# Fitting a nanobody to Acidaminobacter thioredoxin

How can a binder cover greasy side chains when charged ones lie right beside them? This site on Acidaminobacter thioredoxin mixes helices bearing proline, alanine, leucine and phenylalanine with a lysine, glutamates and the polar backbone of nearby loops. Shielding nonpolar groups from water generally helps, while burying polar groups without a partner carries a cost.

Target sequence: MPNLMIPIESKAHLTQLLESEEILVVYFSSVDCSVCHSVRPKLEALLSEVPVKIAQVESTKFVDIAGQHLIFAMPTVLIFQEGKEILRESRFIDFQKIERLMSLAFD

Starting nanobody: QVQLQESGGGLVQPGGSLRLSCAASGSTISDYTVGWYRQAPGKQREPVAISRVGASPRYAEPVKGRFTISRDNAQNKVYLQMNSLKPEDTAVYYCWLFNRRTGLDSWGQGTQVTVSS

Numbering runs sequentially along each chain and follows no antibody scheme. All structures and outcomes here are computed, and none has been confirmed by experiment. Each step makes one nanobody mutation and compares it with the current lead, initially the starting design.

## Step 1: Position 56

Binder S56, in CDR2, only grazes target E49. What follows from S to G at position 56?

Prediction: The variant is predicted to bind worse and is dropped. It has no reliable pose, and so faint a contact hardly explains the loss; glycine may loosen the loop.

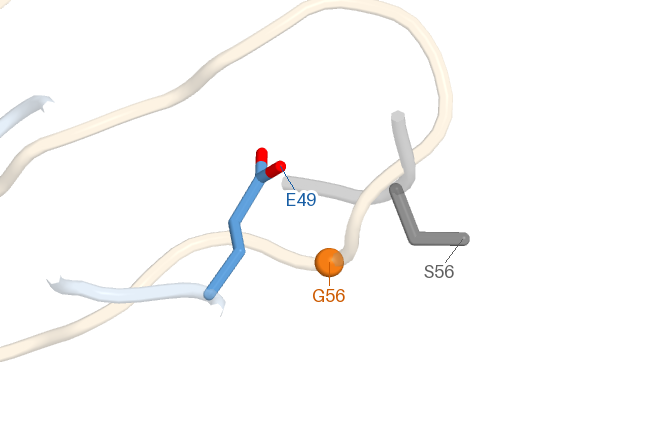
S (gray) to G (orange) at position 56, with target E49 in blue. Throughout, dashed lines are the polar contacts of just the one model drawn; the description keeps to bonds found in a majority of the models.

## Step 2: Position 104

In CDR3, binder L104 brushes target K42. How does L to T at position 104 fare?

Prediction: Predicted binding is reduced, so leucine stays. The new placement is uncertain, but threonine, which branches close to the backbone, might alter the shape of CDR3.

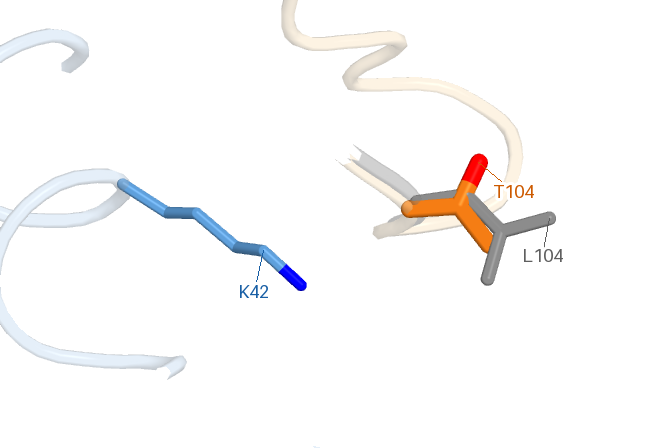
L to T at position 104, beside target K42.

## Step 3: Position 98

Binder F98, in CDR3, rests against target K42 and F95. What does F to Q at position 98 do?

Prediction: The variant ranks lower and is set aside, with no dependable pose. A polar amide probably substitutes poorly for a ring lying between another ring and lysine's hydrocarbon stem.

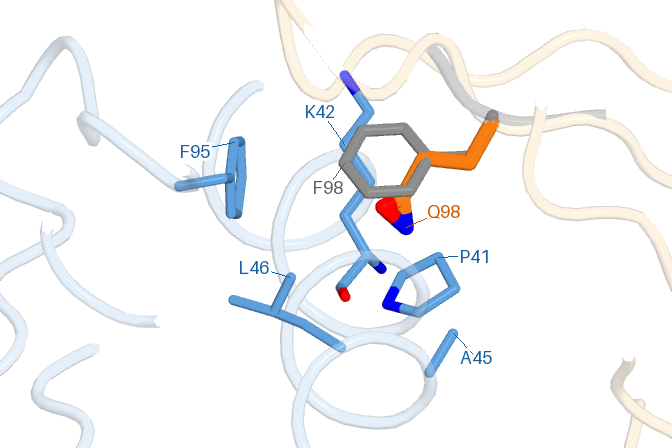
F to Q at position 98, overlaid on the earlier pose, with target P41, K42, A45, L46 and F95.

## Step 4: Position 96

Binder W96, also in CDR3, covers target P41, K42 and A45. What about W to I at position 96?

Prediction: This is predicted to be damaging, and tryptophan remains. The complex cannot be modelled confidently; isoleucine is likely too small to span this stretch of helix.

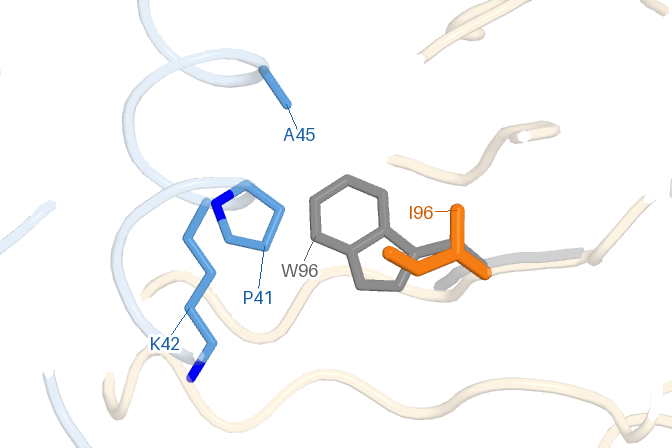
W to I at position 96, overlaid on the earlier pose, with target P41, K42 and A45.

## Step 5: Position 105

Binder D105, in CDR3, lies against target K42 and forms a salt bridge with it. What happens with D to P at position 105?

Prediction: The variant ranks far lower and is discarded. No clear pose emerges. Proline removes the charge and constrains the backbone, and either could contribute.

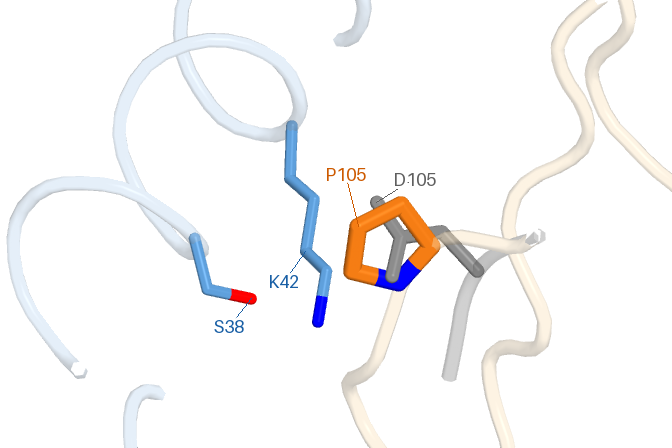
D to P at position 105, overlaid on the earlier pose, with target S38 and K42.

## Step 6: Position 52

From CDR2, binder R52 forms salt bridges with target E49 and E99 and hydrogen-bonds to the backbone of target L46. How does R to Q at position 52 compare?

Prediction: It is predicted to bind worse, so arginine stays. The pose is unresolved, but shorter, neutral glutamine presumably cannot replace arginine's reach or charge.

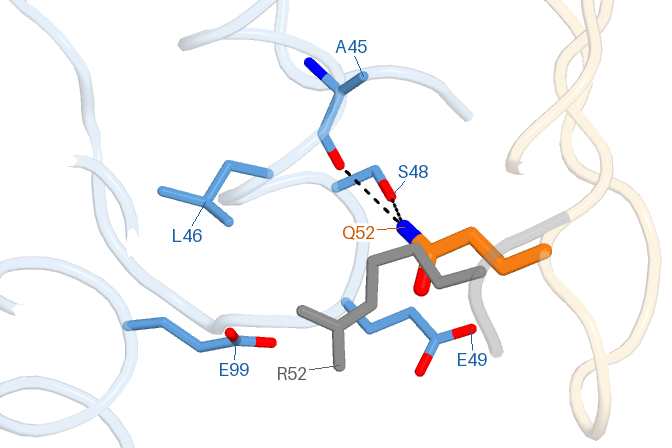
R to Q at position 52, with target A45, L46, S48, E49 and E99.

## Step 7: Position 55

Binder A55, in CDR2, sits against target E49. What comes of A to P at position 55?

Prediction: Predicted binding is reduced, and the current lead stands. There is no trustworthy pose to inspect, though proline may restrict how the loop turns.

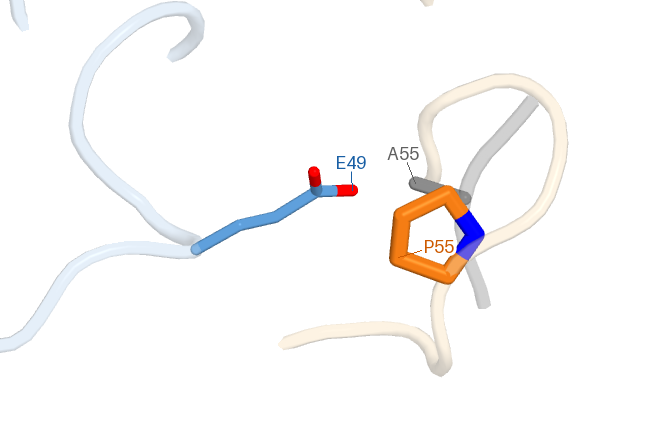
A to P at position 55, beside target E49.

## Step 8: Position 58

Binder R58, in CDR2, leans on target M1 and S48. What is the effect of R to Q at position 58?

Prediction: Predicted binding is essentially unchanged, and the mutation is not adopted. Q58 hydrogen-bonds to the target M1 backbone and touches target M1 and E49. Binder Y59 gains a backbone-to-backbone hydrogen bond with that same methionine, and binder I50 reaches target P2, while binder W107 leaves target P41. The gains and losses may cancel.

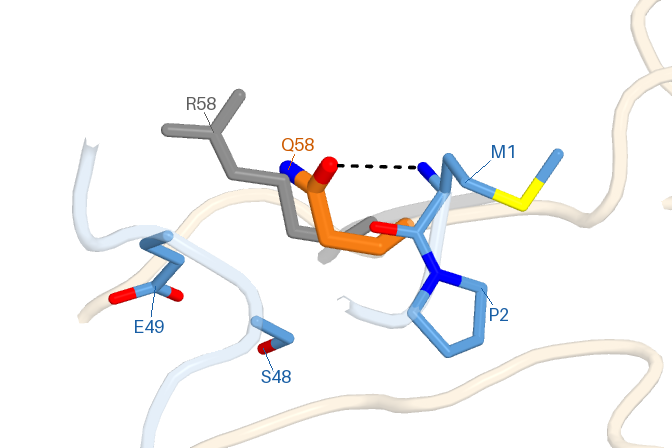
R to Q at position 58, with target M1, P2, S48 and E49.

## Step 9: Position 56

Binder S56 makes marginal contact with target E49. How does S to A at position 56 fare?

Prediction: It is predicted to be tolerated, with no real gain, so serine stays. A56 still skims target E49, while binder I50 loses target A45. The hydroxyl seems dispensable, which fits flexibility as glycine's problem.

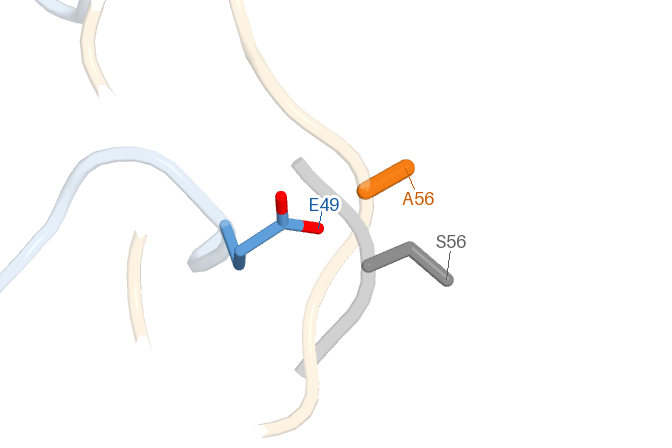
S to A at position 56, beside target E49.

## Step 10: Position 55

The small side chain of binder A55 meets target E49. What does A to N at position 55 bring?

Prediction: The variant ranks lower and is dropped. Its placement is doubtful, but since proline also loses, this turn may prefer a compact residue.

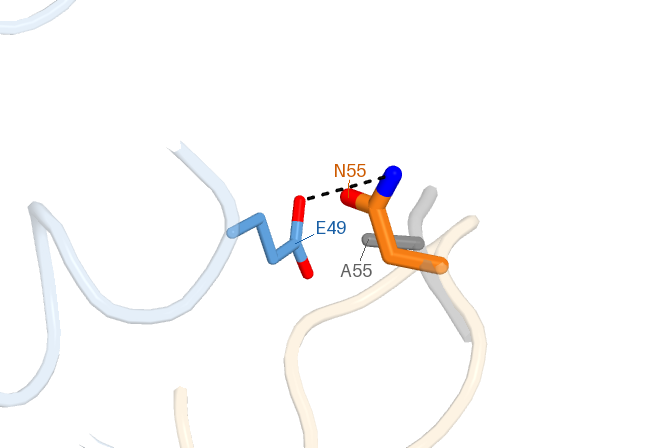
A to N at position 55, beside target E49.

## Step 11: Position 105

Binder D105 pairs with the positive charge of target K42. What follows from D to E at position 105?

Prediction: Predicted binding is sharply reduced, so aspartate remains. Glutamate keeps the charge yet yields no reliable pose, suggesting that one extra carbon misplaces the acid group.

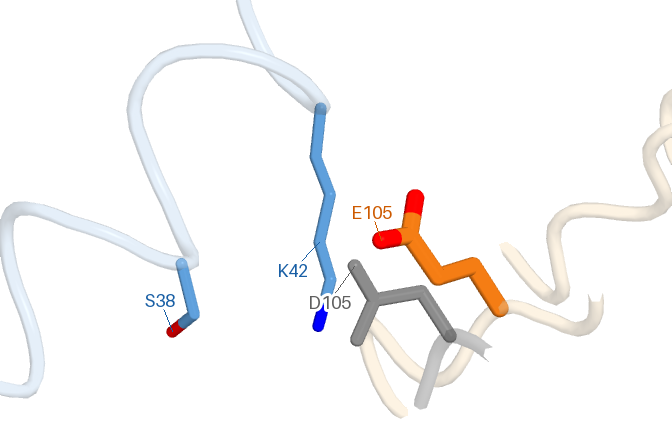
D to E at position 105, with target S38 and K42.

## Step 12: Position 105

The current lead retains the salt bridge from binder D105 to target K42. What about D to G at position 105?

Prediction: This variant is predicted to bind worse and is not kept, though the loss is smaller than with proline or glutamate. Its pose is also uncertain. Glycine may forfeit the bridge without forcing in an ill-fitting side chain.

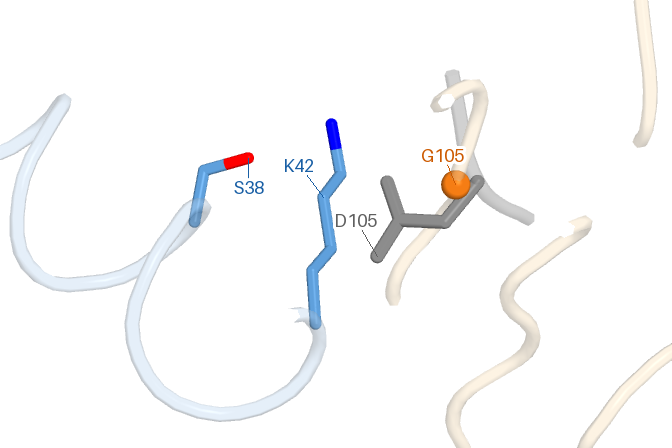
D to G at position 105, with target S38 and K42.

## Step 13: Position 58

Binder R58 lies along target M1 and S48. What happens with R to N at position 58?

Prediction: The variant is predicted to bind far better and becomes the current lead. N58 nestles against target M1 and hydrogen-bonds to its backbone and to target S48. Binder I50 and A55 lose contact with target A45 and E49, respectively. Glutamine also bonds to the methionine backbone without a gain, so the shorter amide's added bond to the serine may make the difference.

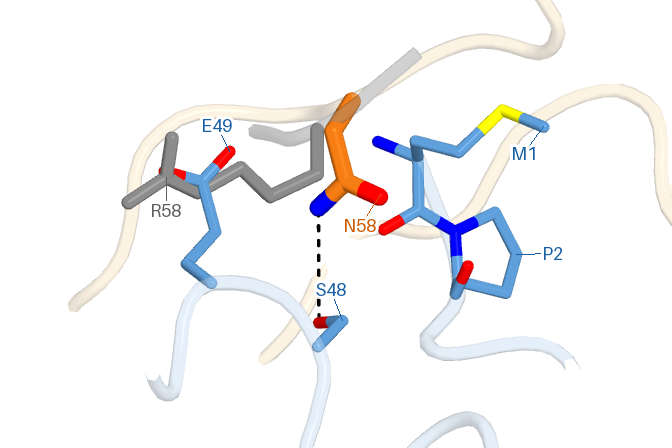
R to N at position 58, with target M1, P2, S48 and E49.

## Step 14: Position 98

In the new lead, binder F98 still meets target K42 and F95. How does F to Q at position 98 fare here?

Prediction: It ranks far lower and is discarded, again without a dependable pose. The gain in CDR2 apparently cannot make up for losing this ring.

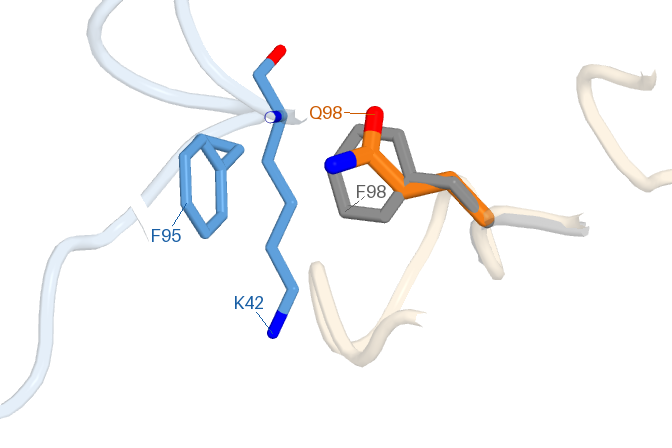
F to Q at position 98, overlaid on the earlier pose, with target K42 and F95.

## Step 15: Position 98

Binder F98 presents an aromatic ring to target K42 and F95. What does F to I at position 98 do?

Prediction: This is predicted to be severely damaging, so phenylalanine stays. The arrangement is uncertain, but isoleucine is also nonpolar, so the ring's size or flatness probably matters.

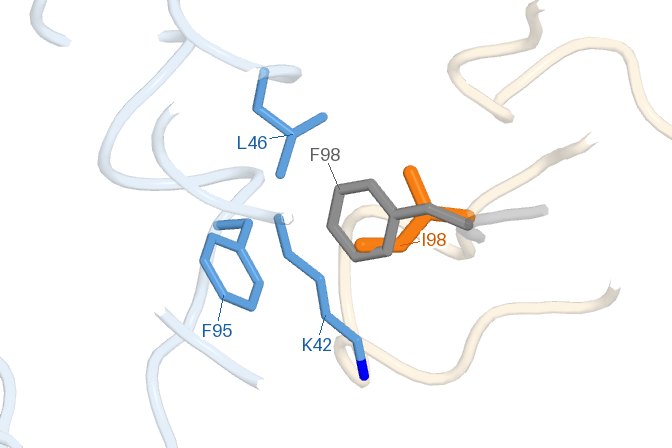
F to I at position 98, with target K42, L46 and F95.

## Step 16: Position 98

Binder F98 touches both the charged K42 and the nonpolar F95 of the target. What comes of F to D at position 98?

Prediction: Predicted binding is greatly reduced, and the current lead stands. No convincing pose appears. Any attraction to the lysine seems too little to offset removing the ring and placing a charge against nonpolar surface.

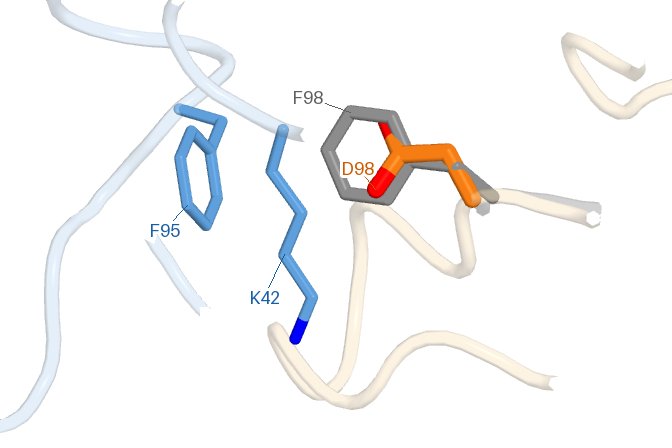
F to D at position 98, overlaid on the earlier pose, with target K42 and F95.

## Step 17: Position 50

Binder I50, in CDR2, now contacts target P2. How does I to L at position 50 compare?

Prediction: Predicted binding is improved, and the mutation is carried forward. L50 touches both P2 and A45 on the target, although binder framework residue Y37 loses target P41. Branching farther from the backbone may let leucine span the target's N-terminal loop and helix.

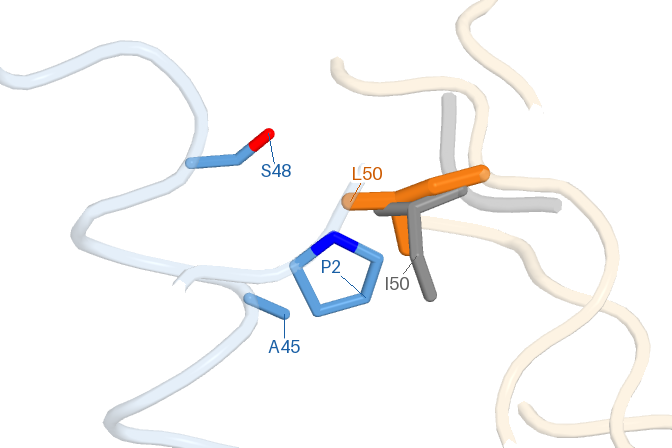
I to L at position 50, with target P2, A45 and S48.

## Step 18: Position 100

Binder R100, in CDR3, rests on target L46 and E99 and forms a salt bridge with the latter. What is the effect of R to V at position 100?

Prediction: The mutation is predicted to be advantageous and joins the current lead. V100 fits against target L46, F95 and Q96; the salt bridge goes, as does the contact between binder framework residue W107 and target P41. Compact nonpolar packing is plausibly worth more here than a charge pair on a flexible side chain.

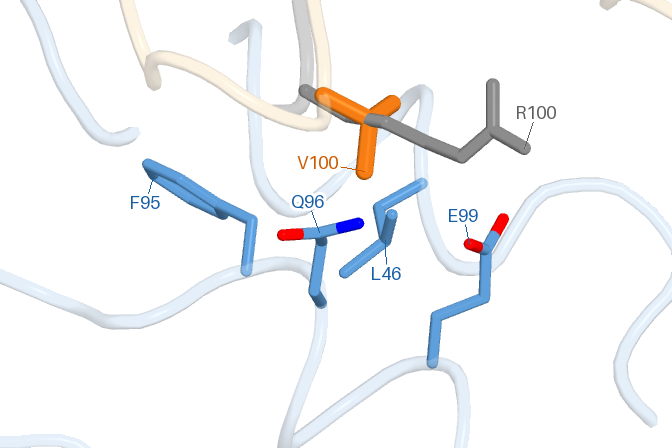
R to V at position 100, with target L46, F95, Q96 and E99.

## Step 19: Position 105

Binder D105 continues to pair with target K42. What follows from D to Y at position 105?

Prediction: The variant is predicted to bind far worse and is dropped. It cannot be placed reliably. Tyrosine lacks the negative charge, and its bulk may crowd the helix.

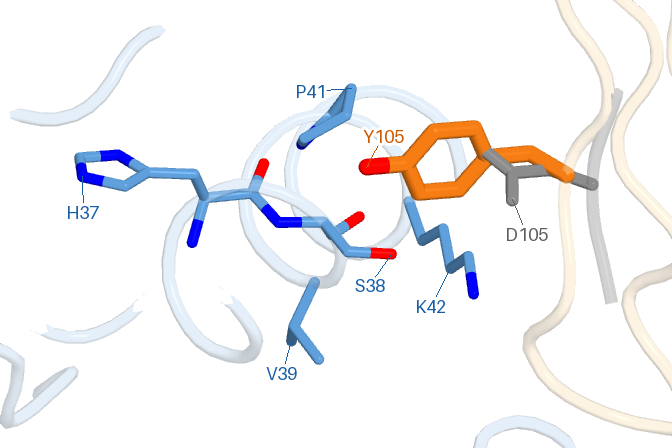
D to Y at position 105, overlaid on the earlier pose, with target H37, S38, V39, P41 and K42.

## The resulting design

The best design comes from step 18 and combines R to N at position 58, I to L at position 50 and R to V at position 100. It is predicted to bind far better than the start, with a confidently modelled interface.

Final nanobody: QVQLQESGGGLVQPGGSLRLSCAASGSTISDYTVGWYRQAPGKQREPVALSRVGASPNYAEPVKGRFTISRDNAQNKVYLQMNSLKPEDTAVYYCWLFNVRTGLDSWGQGTQVTVSS

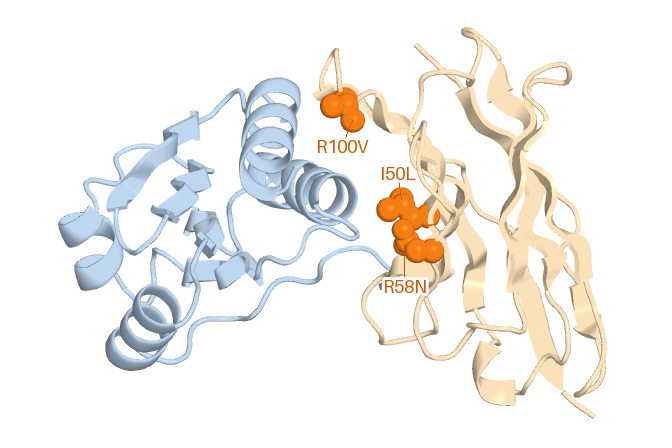
The final complex, with the target pale blue, the binder pale orange and the changed side chains as orange spheres.

## What this target wants from a binder

In CDR3, the predictions favor aromatic rings and a short acid around target K42. Binder W96 covers target P41, K42 and A45, binder F98 spans target K42 and F95, and binder D105 supplies the salt bridge, while the binder G103 backbone hydrogen-bonds to the same lysine. At binder position 100, compact, nonpolar valine is favored over arginine against target L46, F95 and Q96.

In CDR2, they favor a short amide at position 58, bonding to target M1 and S48, and leucine at position 50, reaching target P2 and A45. Binder framework residue P47 adds contact with target P2 and L4. Arginine outranks glutamine at binder position 52 in the starting design, but it ends up against target S48, bonded to its backbone, so its original salt bridges may not be essential.

The predictions disfavor isoleucine in place of either binder ring, polar residues at position 98, and every replacement tried at position 105, even glutamate. They also argue against glycine at 56, proline or asparagine at 55 and threonine at 104, where contacts are sparse and loop shape may be what counts.